# Substitutions in a minibinder against a DUF3969 family protein

The target is a DUF3969 family protein: MVIPKQFEGLQDLEAMLLTSILGTFVALSEDLISFRQAESYWLSDLTADLFEEMNLSEEIVNILHEGIRLKELIEFGNIYYDAIDKLIHDCKSLIANYYTEYQQEEESTFSSLLN

The starting minibinder is: SVDLEDLTEDELVEARIRADRPQLAMIRSILLAFLRAKGASEGEVREFGEFIARFGRRLVRRRRQ

Predicted structure:
């Protein structure tokens, strides 16, 4: 299956998606949403499968798989929250890498949304 | 994972897909809006919308099989 040309070399799309996924993990870590709500937003096998078909980077797909596995940790207290904090760190690292590369290639109003 | 013992694997997969269909519509809407924001033509937006629709139909067919 061929994805549209607009998604080739898709770093600003991935940055947008990672930012939204980061917000989901932060909301989980602060108990602002339930895990069921996170599943209905980004943290589902459907989302991971779609991102694979879109040929998004392995890093974002892996973050989704790790996020989906959080369901298995909910009952274990500190382990669950520590896992969420790790995922928050991973998202931040990837977004920071994208922002650095994007600033070097071109400047746009889109890059200001990542701050 | 403890609750998985009470349902067949097929029943769990089917329940998950049904829960995910409104999610696919939401994701499609977000991605189409992003494409329009990046200046995609109407043809390009339609092509991507059809890509997502084909993906969704494959999920339904797999569930039936």
């Amino acid at each position: 299956m061929v994805i549209p040309k607009q998604f080739e070399g898709l770093q600003d799309l991935e940055a947008m998606l990672l930012t939204s996924i980061l917000g989901t993990f932060v909301a989980l870590s602060e108990d602002l949403i339930s895990f069921r709500q996170a599943e209905s937003y980004w943290l589902s096998d459907l989302t991971a499968d779609l991102f694979e078909e879109m040929n998004l980077s392995e890093e974002i797909v892996n973050i989704l798989h790790e996020g989906i596995r959080l369901k298995e940790l909910i009952e274990f207290g500190n382990i669950y929250y520590d896992a969420i904090d790790k995922l928050i760190h991973d998202c931040k690292s990837l977004i920071a890498n994208y922002y650095t590369e994007y600033q070097q290639e071109e400047e746009s109003t889109f890059s200001s949304l990542l701050n | 994972s403890v609750d998985l013992e009470d349902l067949t694997e097929d029943e769990l997969v089917e329940a998950r897909i049904r829960a995910d269909r409104p999610q696919l519509a939401m994701i499609r809407s977000i991605l189409l809006a992003f494409l329009r924001a990046k200046g995609a033509s109407e043809g390009e937006v339609r092509e991507f919308g059809e890509f997502i629709a084909r993906f969704g139909r494959r999920l339904v067919r797999r569930r039936r099989q």

All structures and binding effects here are computed rather than measured, and may be mistaken.

## Trial 1: L35Q

The L35Q variant is predicted to bind much less avidly than the starting design, which serves as the template until something improves on it. Leu35, in the binder's first helix, rests against target Phe7. Glutamine keeps that contact and adds target Gln6, so the trouble may be a polar amide where a hydrophobic side chain fits better.

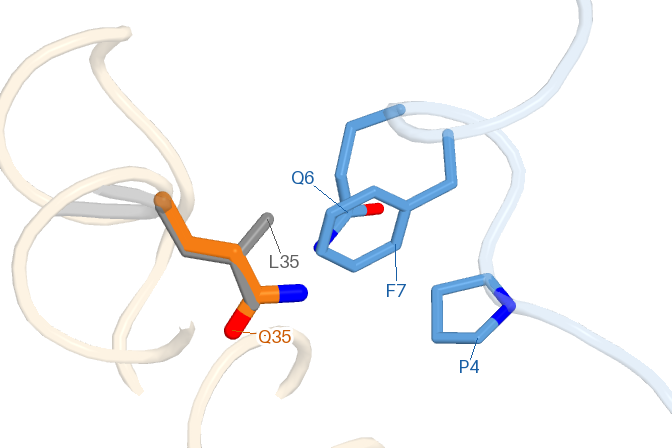
L35Q, with the old side chain in gray, the new one in orange, and target Pro4, Gln6 and Phe7 in blue. These views use one predicted model apiece and draw its polar contacts as dashes; the discussion ignores those that don't recur across predictions.

## Trial 2: E44N

Once E44N is in the sequence, affinity is expected to be far lower. Glu44, in the binder's second helix, lies against target Gln6. With the shorter, neutral asparagine, the binder has no reliably modelled position on the target, so the lost reach and charge are only possible causes.

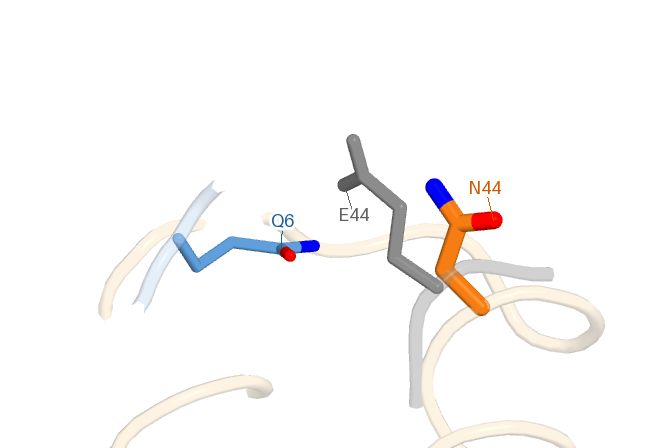
E44N laid onto the template's pose, beside target Gln6.

## Trial 3: F55H

With F55H, predicted affinity drops sharply. Phe55, in the binder's second helix, spreads across target Leu46, Asp49, Leu50 and Glu53. Histidine keeps only Glu53, to which it forms a hydrogen bond, while binder Leu59 picks up target Asp49. These gains apparently cannot replace a broad nonpolar contact.

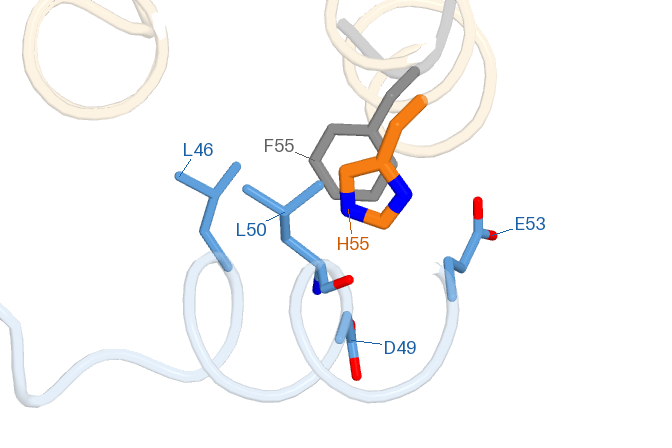
F55H with target Leu46, Asp49, Leu50 and Glu53.

## Trial 4: L24F

Against the template, the L24F variant loses heavily on computed affinity. Leucine and phenylalanine both touch target Leu46 from the binder's first helix, so the contacts do not explain the loss. The rigid ring may simply fit less comfortably.

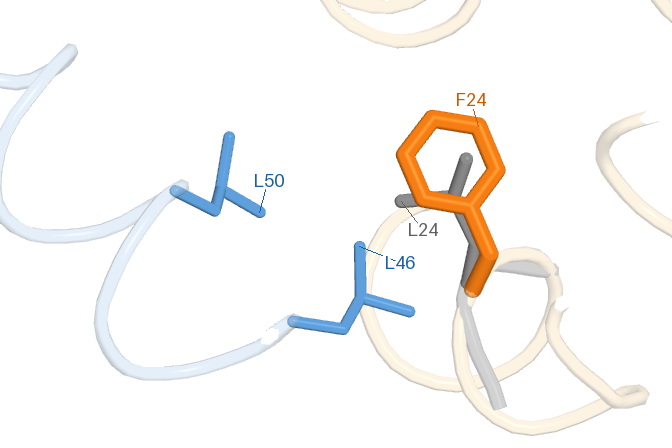
L24F with target Leu46 and Leu50.

## Trial 5: F55Y

The F55Y form of the binder is predicted to grip the target far less tightly. Tyrosine adds just a hydroxyl, yet it gives up target Leu46, Asp49 and Leu50 and retains only Glu53. As with histidine, a more polar ring seems poorly matched to the target's leucines.

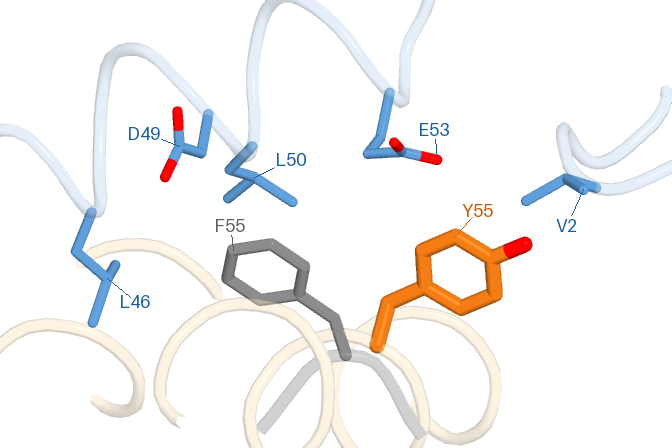
F55Y with target Val2, Leu46, Asp49, Leu50 and Glu53.

## Trial 6: E44H

The E44H variant is expected to bind much less avidly than the template. Where glutamate meets target Gln6, histidine finds no lasting partner, and binder Ile52 also separates from target Leu50. Like asparagine, histidine lacks the negative charge, which suggests that polarity alone is not enough.

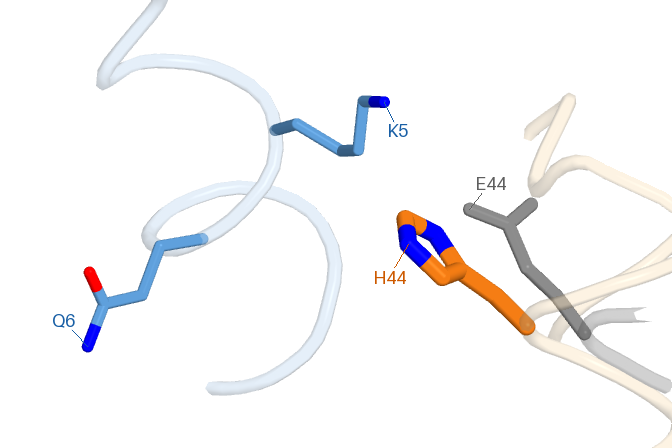
E44H with target Lys5 and Gln6.

## Trial 7: E44K

Once E44K is in place, predicted affinity is far lower. The side chain that touches target Gln6 in the template now has the opposite charge, and the complex cannot be modelled with confidence. Nearby target Lys5 could explain why glutamate outperforms asparagine, histidine and lysine, although the template shows no salt bridge to it.

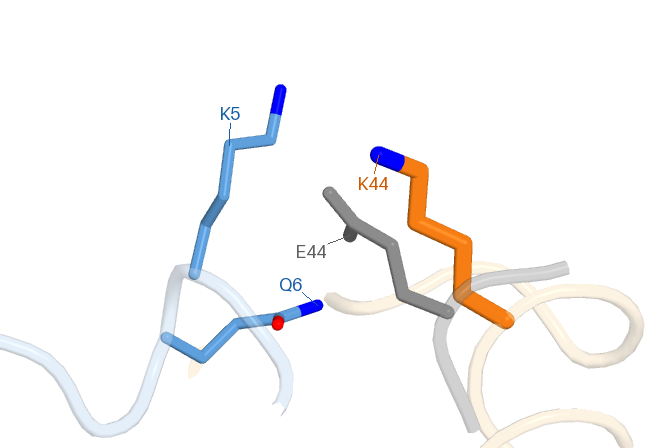
E44K laid onto the template's pose, beside target Lys5 and Gln6.

## Trial 8: F51M

With F51M, affinity is expected to decrease. Phe51, in the binder's second helix, presses against target Ile3, Glu53 and Met54, whereas methionine only grazes Val2, Glu53 and Met54. Binder Phe48 gains target Ile3, but binder Ile52 loses target Leu50. A slim, flexible chain probably fills this space less well than a ring.

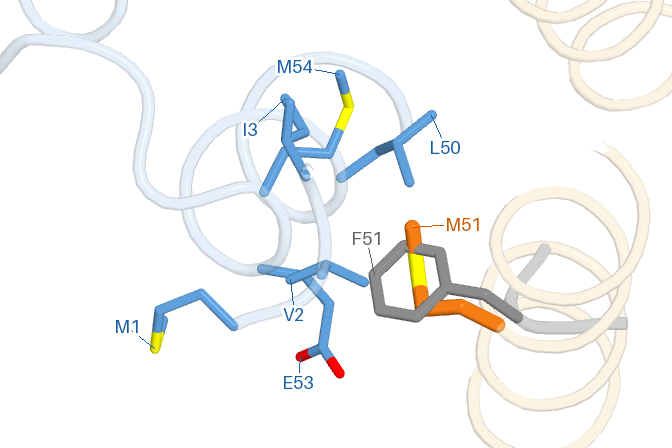
F51M with target residues including Val2, Ile3, Glu53 and Met54.

## Trial 9: D20E

Against the template, the D20E variant roughly ties on predicted affinity. Asp20, in the binder's first helix, has no consistent target contact, while the longer glutamate reaches target Leu46. A charged side chain touching a leucine apparently adds little, and the substitution is not kept.

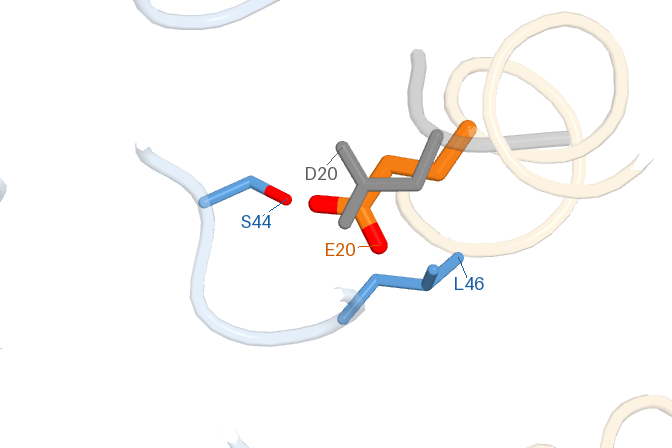
D20E with target Ser44 and Leu46.

## Trial 10: F34A

The F34A form is modelled as gripping the target far less tightly. Phe34, in the binder's first helix, nestles against target Asp12, Leu13 and Met16. Trimming it to alanine leaves the binder's placement uncertain, which suggests that the ring is a hydrophobic anchor.

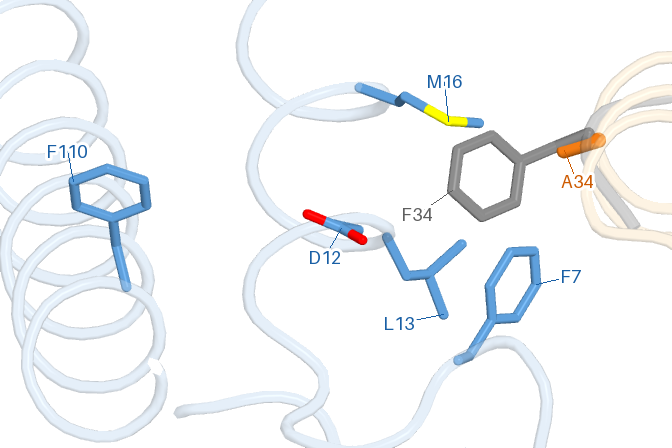
F34A with target Phe7, Asp12, Leu13, Met16 and Phe110.

## Trial 11: R61A

The R61A variant is predicted to bind about as well as the template. Neither side chain engages the target steadily from this spot late in the binder's second helix, which probably explains the tolerance. Binder Phe48 gains target Ile3 without evident benefit, and the template keeps Arg61.

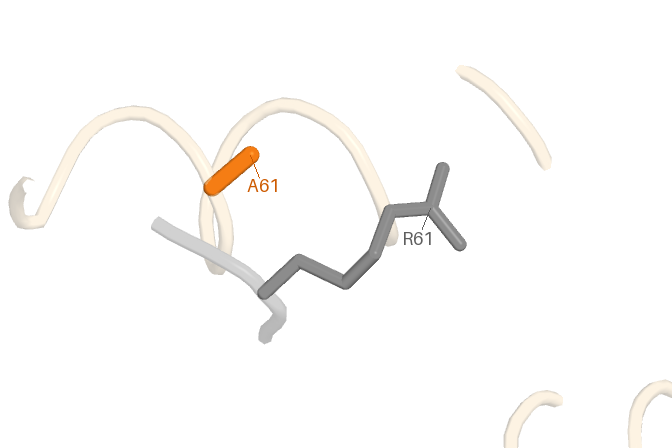
R61A, with no target residue close enough to draw.

## Trial 12: L31R

Once L31R is in the sequence, affinity is expected to be much lower. Leu31, in the binder's first helix, sits against target Met54, and the arginine variant yields no trustworthy bound arrangement. A long, charged side chain is presumably costly to bury in these hydrophobic surroundings.

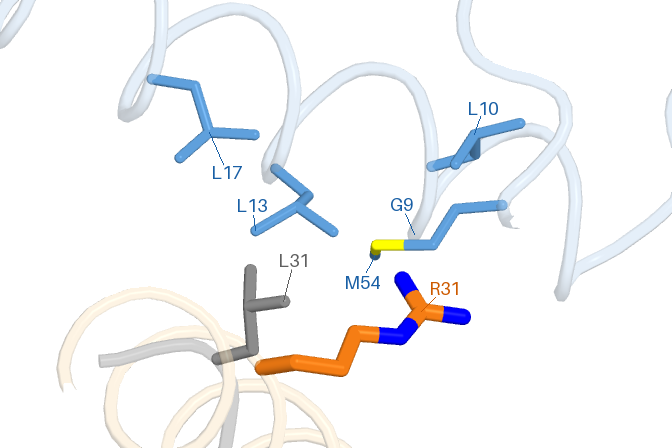
L31R with target Gly9, Leu10, Leu13, Leu17 and Met54.

## Trial 13: L31Y

With L31Y, computed affinity falls steeply. Tyrosine replaces the leucine that meets target Met54, and again the binder cannot be placed reliably. Because tyrosine is uncharged, charge cannot explain both results here. Extra bulk and a polar tip are the likelier shared problems.

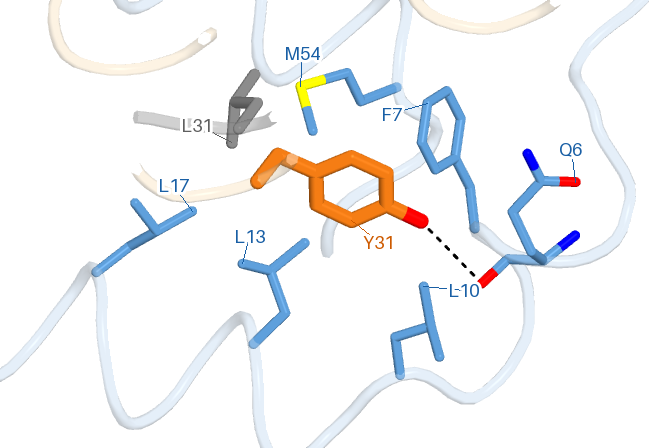
L31Y with target residues including Phe7, Leu10, Leu13 and Met54.

## Trial 14: F55L

Against the template, the F55L variant loses on predicted affinity. Leucine holds target Leu50 and Glu53 but releases Leu46 and Asp49. Contacts also shift elsewhere: binder Ile27, Ile52 and Leu59 gain target Leu50, Met54 and Asp49, respectively, while binder Leu24, Phe48 and Phe51 lose target Leu46, Met54 and Glu53.

The setback is milder than with histidine or tyrosine, so staying nonpolar seems to matter more here than staying aromatic. Phenylalanine offers both.

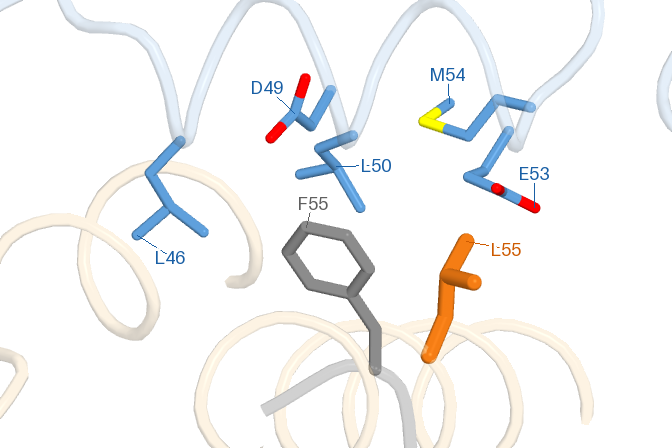
F55L with target Leu46, Asp49, Leu50, Glu53 and Met54.

## Trial 15: D10P

The D10P form is predicted to grip the target more tightly, and it becomes the template. Neither aspartate nor proline makes a lasting target contact, so the interface offers no explanation. The position lies early in the binder's first helix, where proline's restricted backbone might help set the start of the helix.

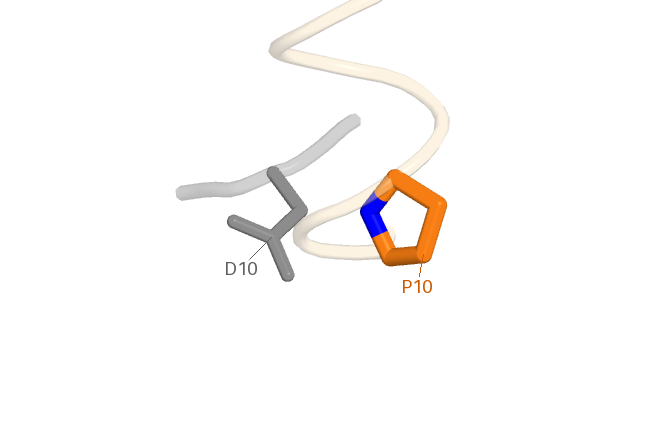
D10P, with the old binder laid onto the new pose and no target residue close enough to draw.

## Trial 16: F48M

The F48M variant is expected to bind less avidly than the new template. Phe48, in the binder's second helix, contacts target Pro4, Phe7 and Met54. Methionine reaches only target Ile3, and binder Ile52 loses target Leu50. The ring seems better shaped to bridge the target's N-terminal segment and the helix carrying Met54.

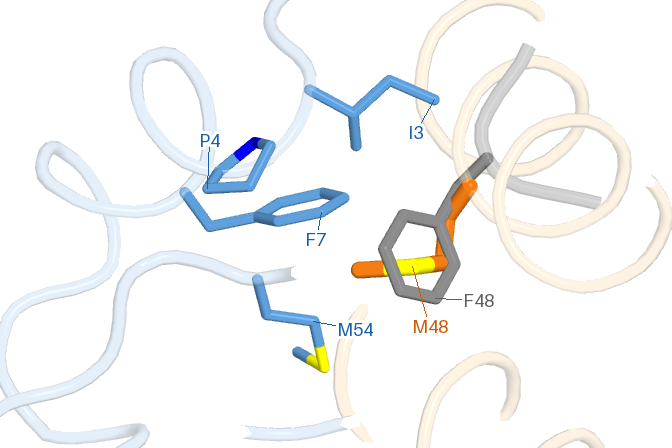
F48M with target Ile3, Pro4, Phe7 and Met54.

## Trial 17: F51L

Once F51L is in place, predicted affinity is lower. In this template, binder Phe51 touches target Met1, Glu53 and Met54, but leucine meets only Met1 and Val2. Binder Ala40 gains target Gln6, while binder Asp20 and Ile52 lose target Leu46 and Leu50, respectively. Together with F51M, this suggests that the position needs the ring's breadth as well as its hydrophobicity.

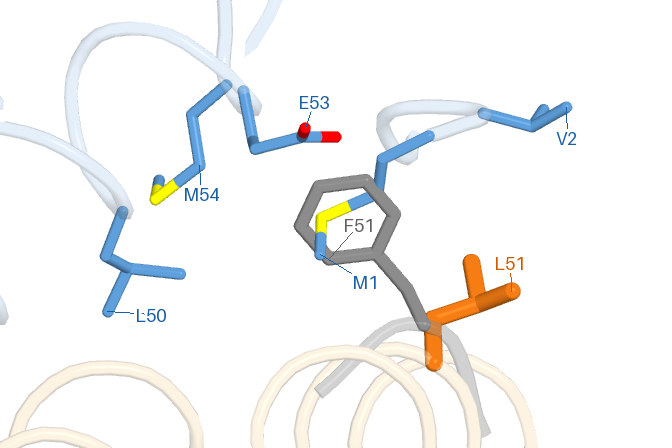
F51L with target Met1, Val2, Leu50, Glu53 and Met54.

## Trial 18: D20E

With D20E, now on the template carrying Pro10, affinity is predicted to decrease. Here binder Asp20 already touches target Leu46 and glutamate loses that contact, reversing the pattern in trial 9. A substitution's effect can apparently depend on the rest of the sequence.

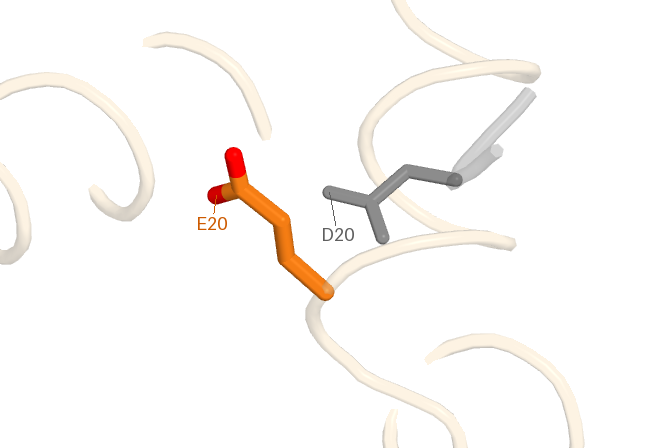
D20E, with the old binder laid onto the new pose and no target residue close enough to draw.

## Trial 19: A53S

Against the template, the A53S variant wins on computed affinity and is carried forward. Neither alanine nor serine holds a target contact at this position in the binder's second helix. Nearby, binder Phe55 regains target Leu46, a contact also seen in the starting design. A subtle shift of the helix could be responsible, but the link is uncertain.

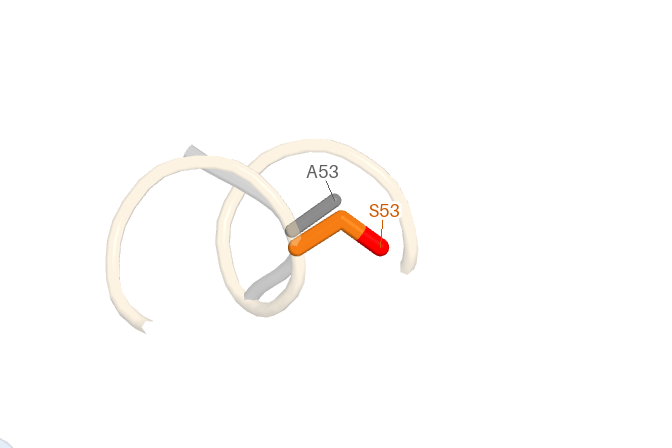
A53S, with no target residue close enough to draw.

## The final design: D10P/A53S

The best design overall carries D10P/A53S: SVDLEDLTEPELVEARIRADRPQLAMIRSILLAFLRAKGASEGEVREFGEFISRFGRRLVRRRRQ

It is predicted to bind far better than the starting design, with a confidently modelled interface, although neither new side chain steadily touches the target.

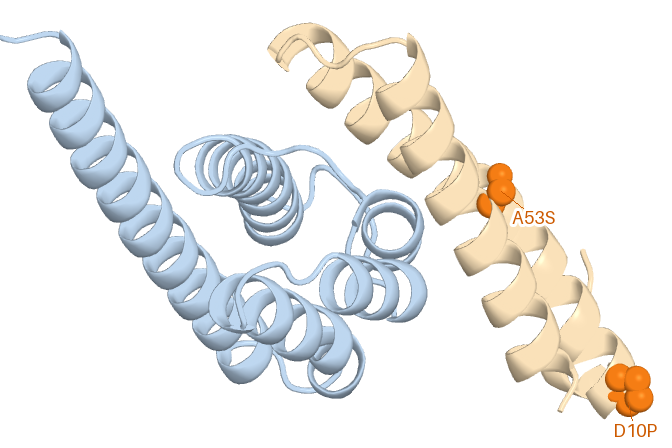
The final complex, with the target in pale blue, the binder in pale orange and the D10P/A53S side chains as orange spheres.

## What this target wants from a binder

The predictions favor a hydrophobic face spread over two helices. On the first, binder Phe34 covers target Leu13 and Met16, while binder Leu24 and Leu31 meet target Leu46 and Met54 and outperform the bulkier replacements tried. On the second, phenylalanine is preferred at positions 48, 51 and 55, which together line the target helix from Leu46 to Met54.

Polar contacts border this face, though the trials do not test them. Binder Gln23 forms hydrogen bonds with target Ser44 and Thr47 and the backbone of Glu39 and Tyr41. Salt bridges join binder Arg16 to target Asp45, binder Lys38 to target Asp12, and binder Arg58 and Arg62 to target Glu53.

The predictions also favor keeping binder Leu35 and Glu44, even though their starting contacts are absent from the final model. They argue against putting polar groups into the hydrophobic face, swapping its rings for smaller side chains, or enlarging its leucines. The gains they do show come from leaving that face intact and adjusting positions outside it, as with Pro10 and Ser53.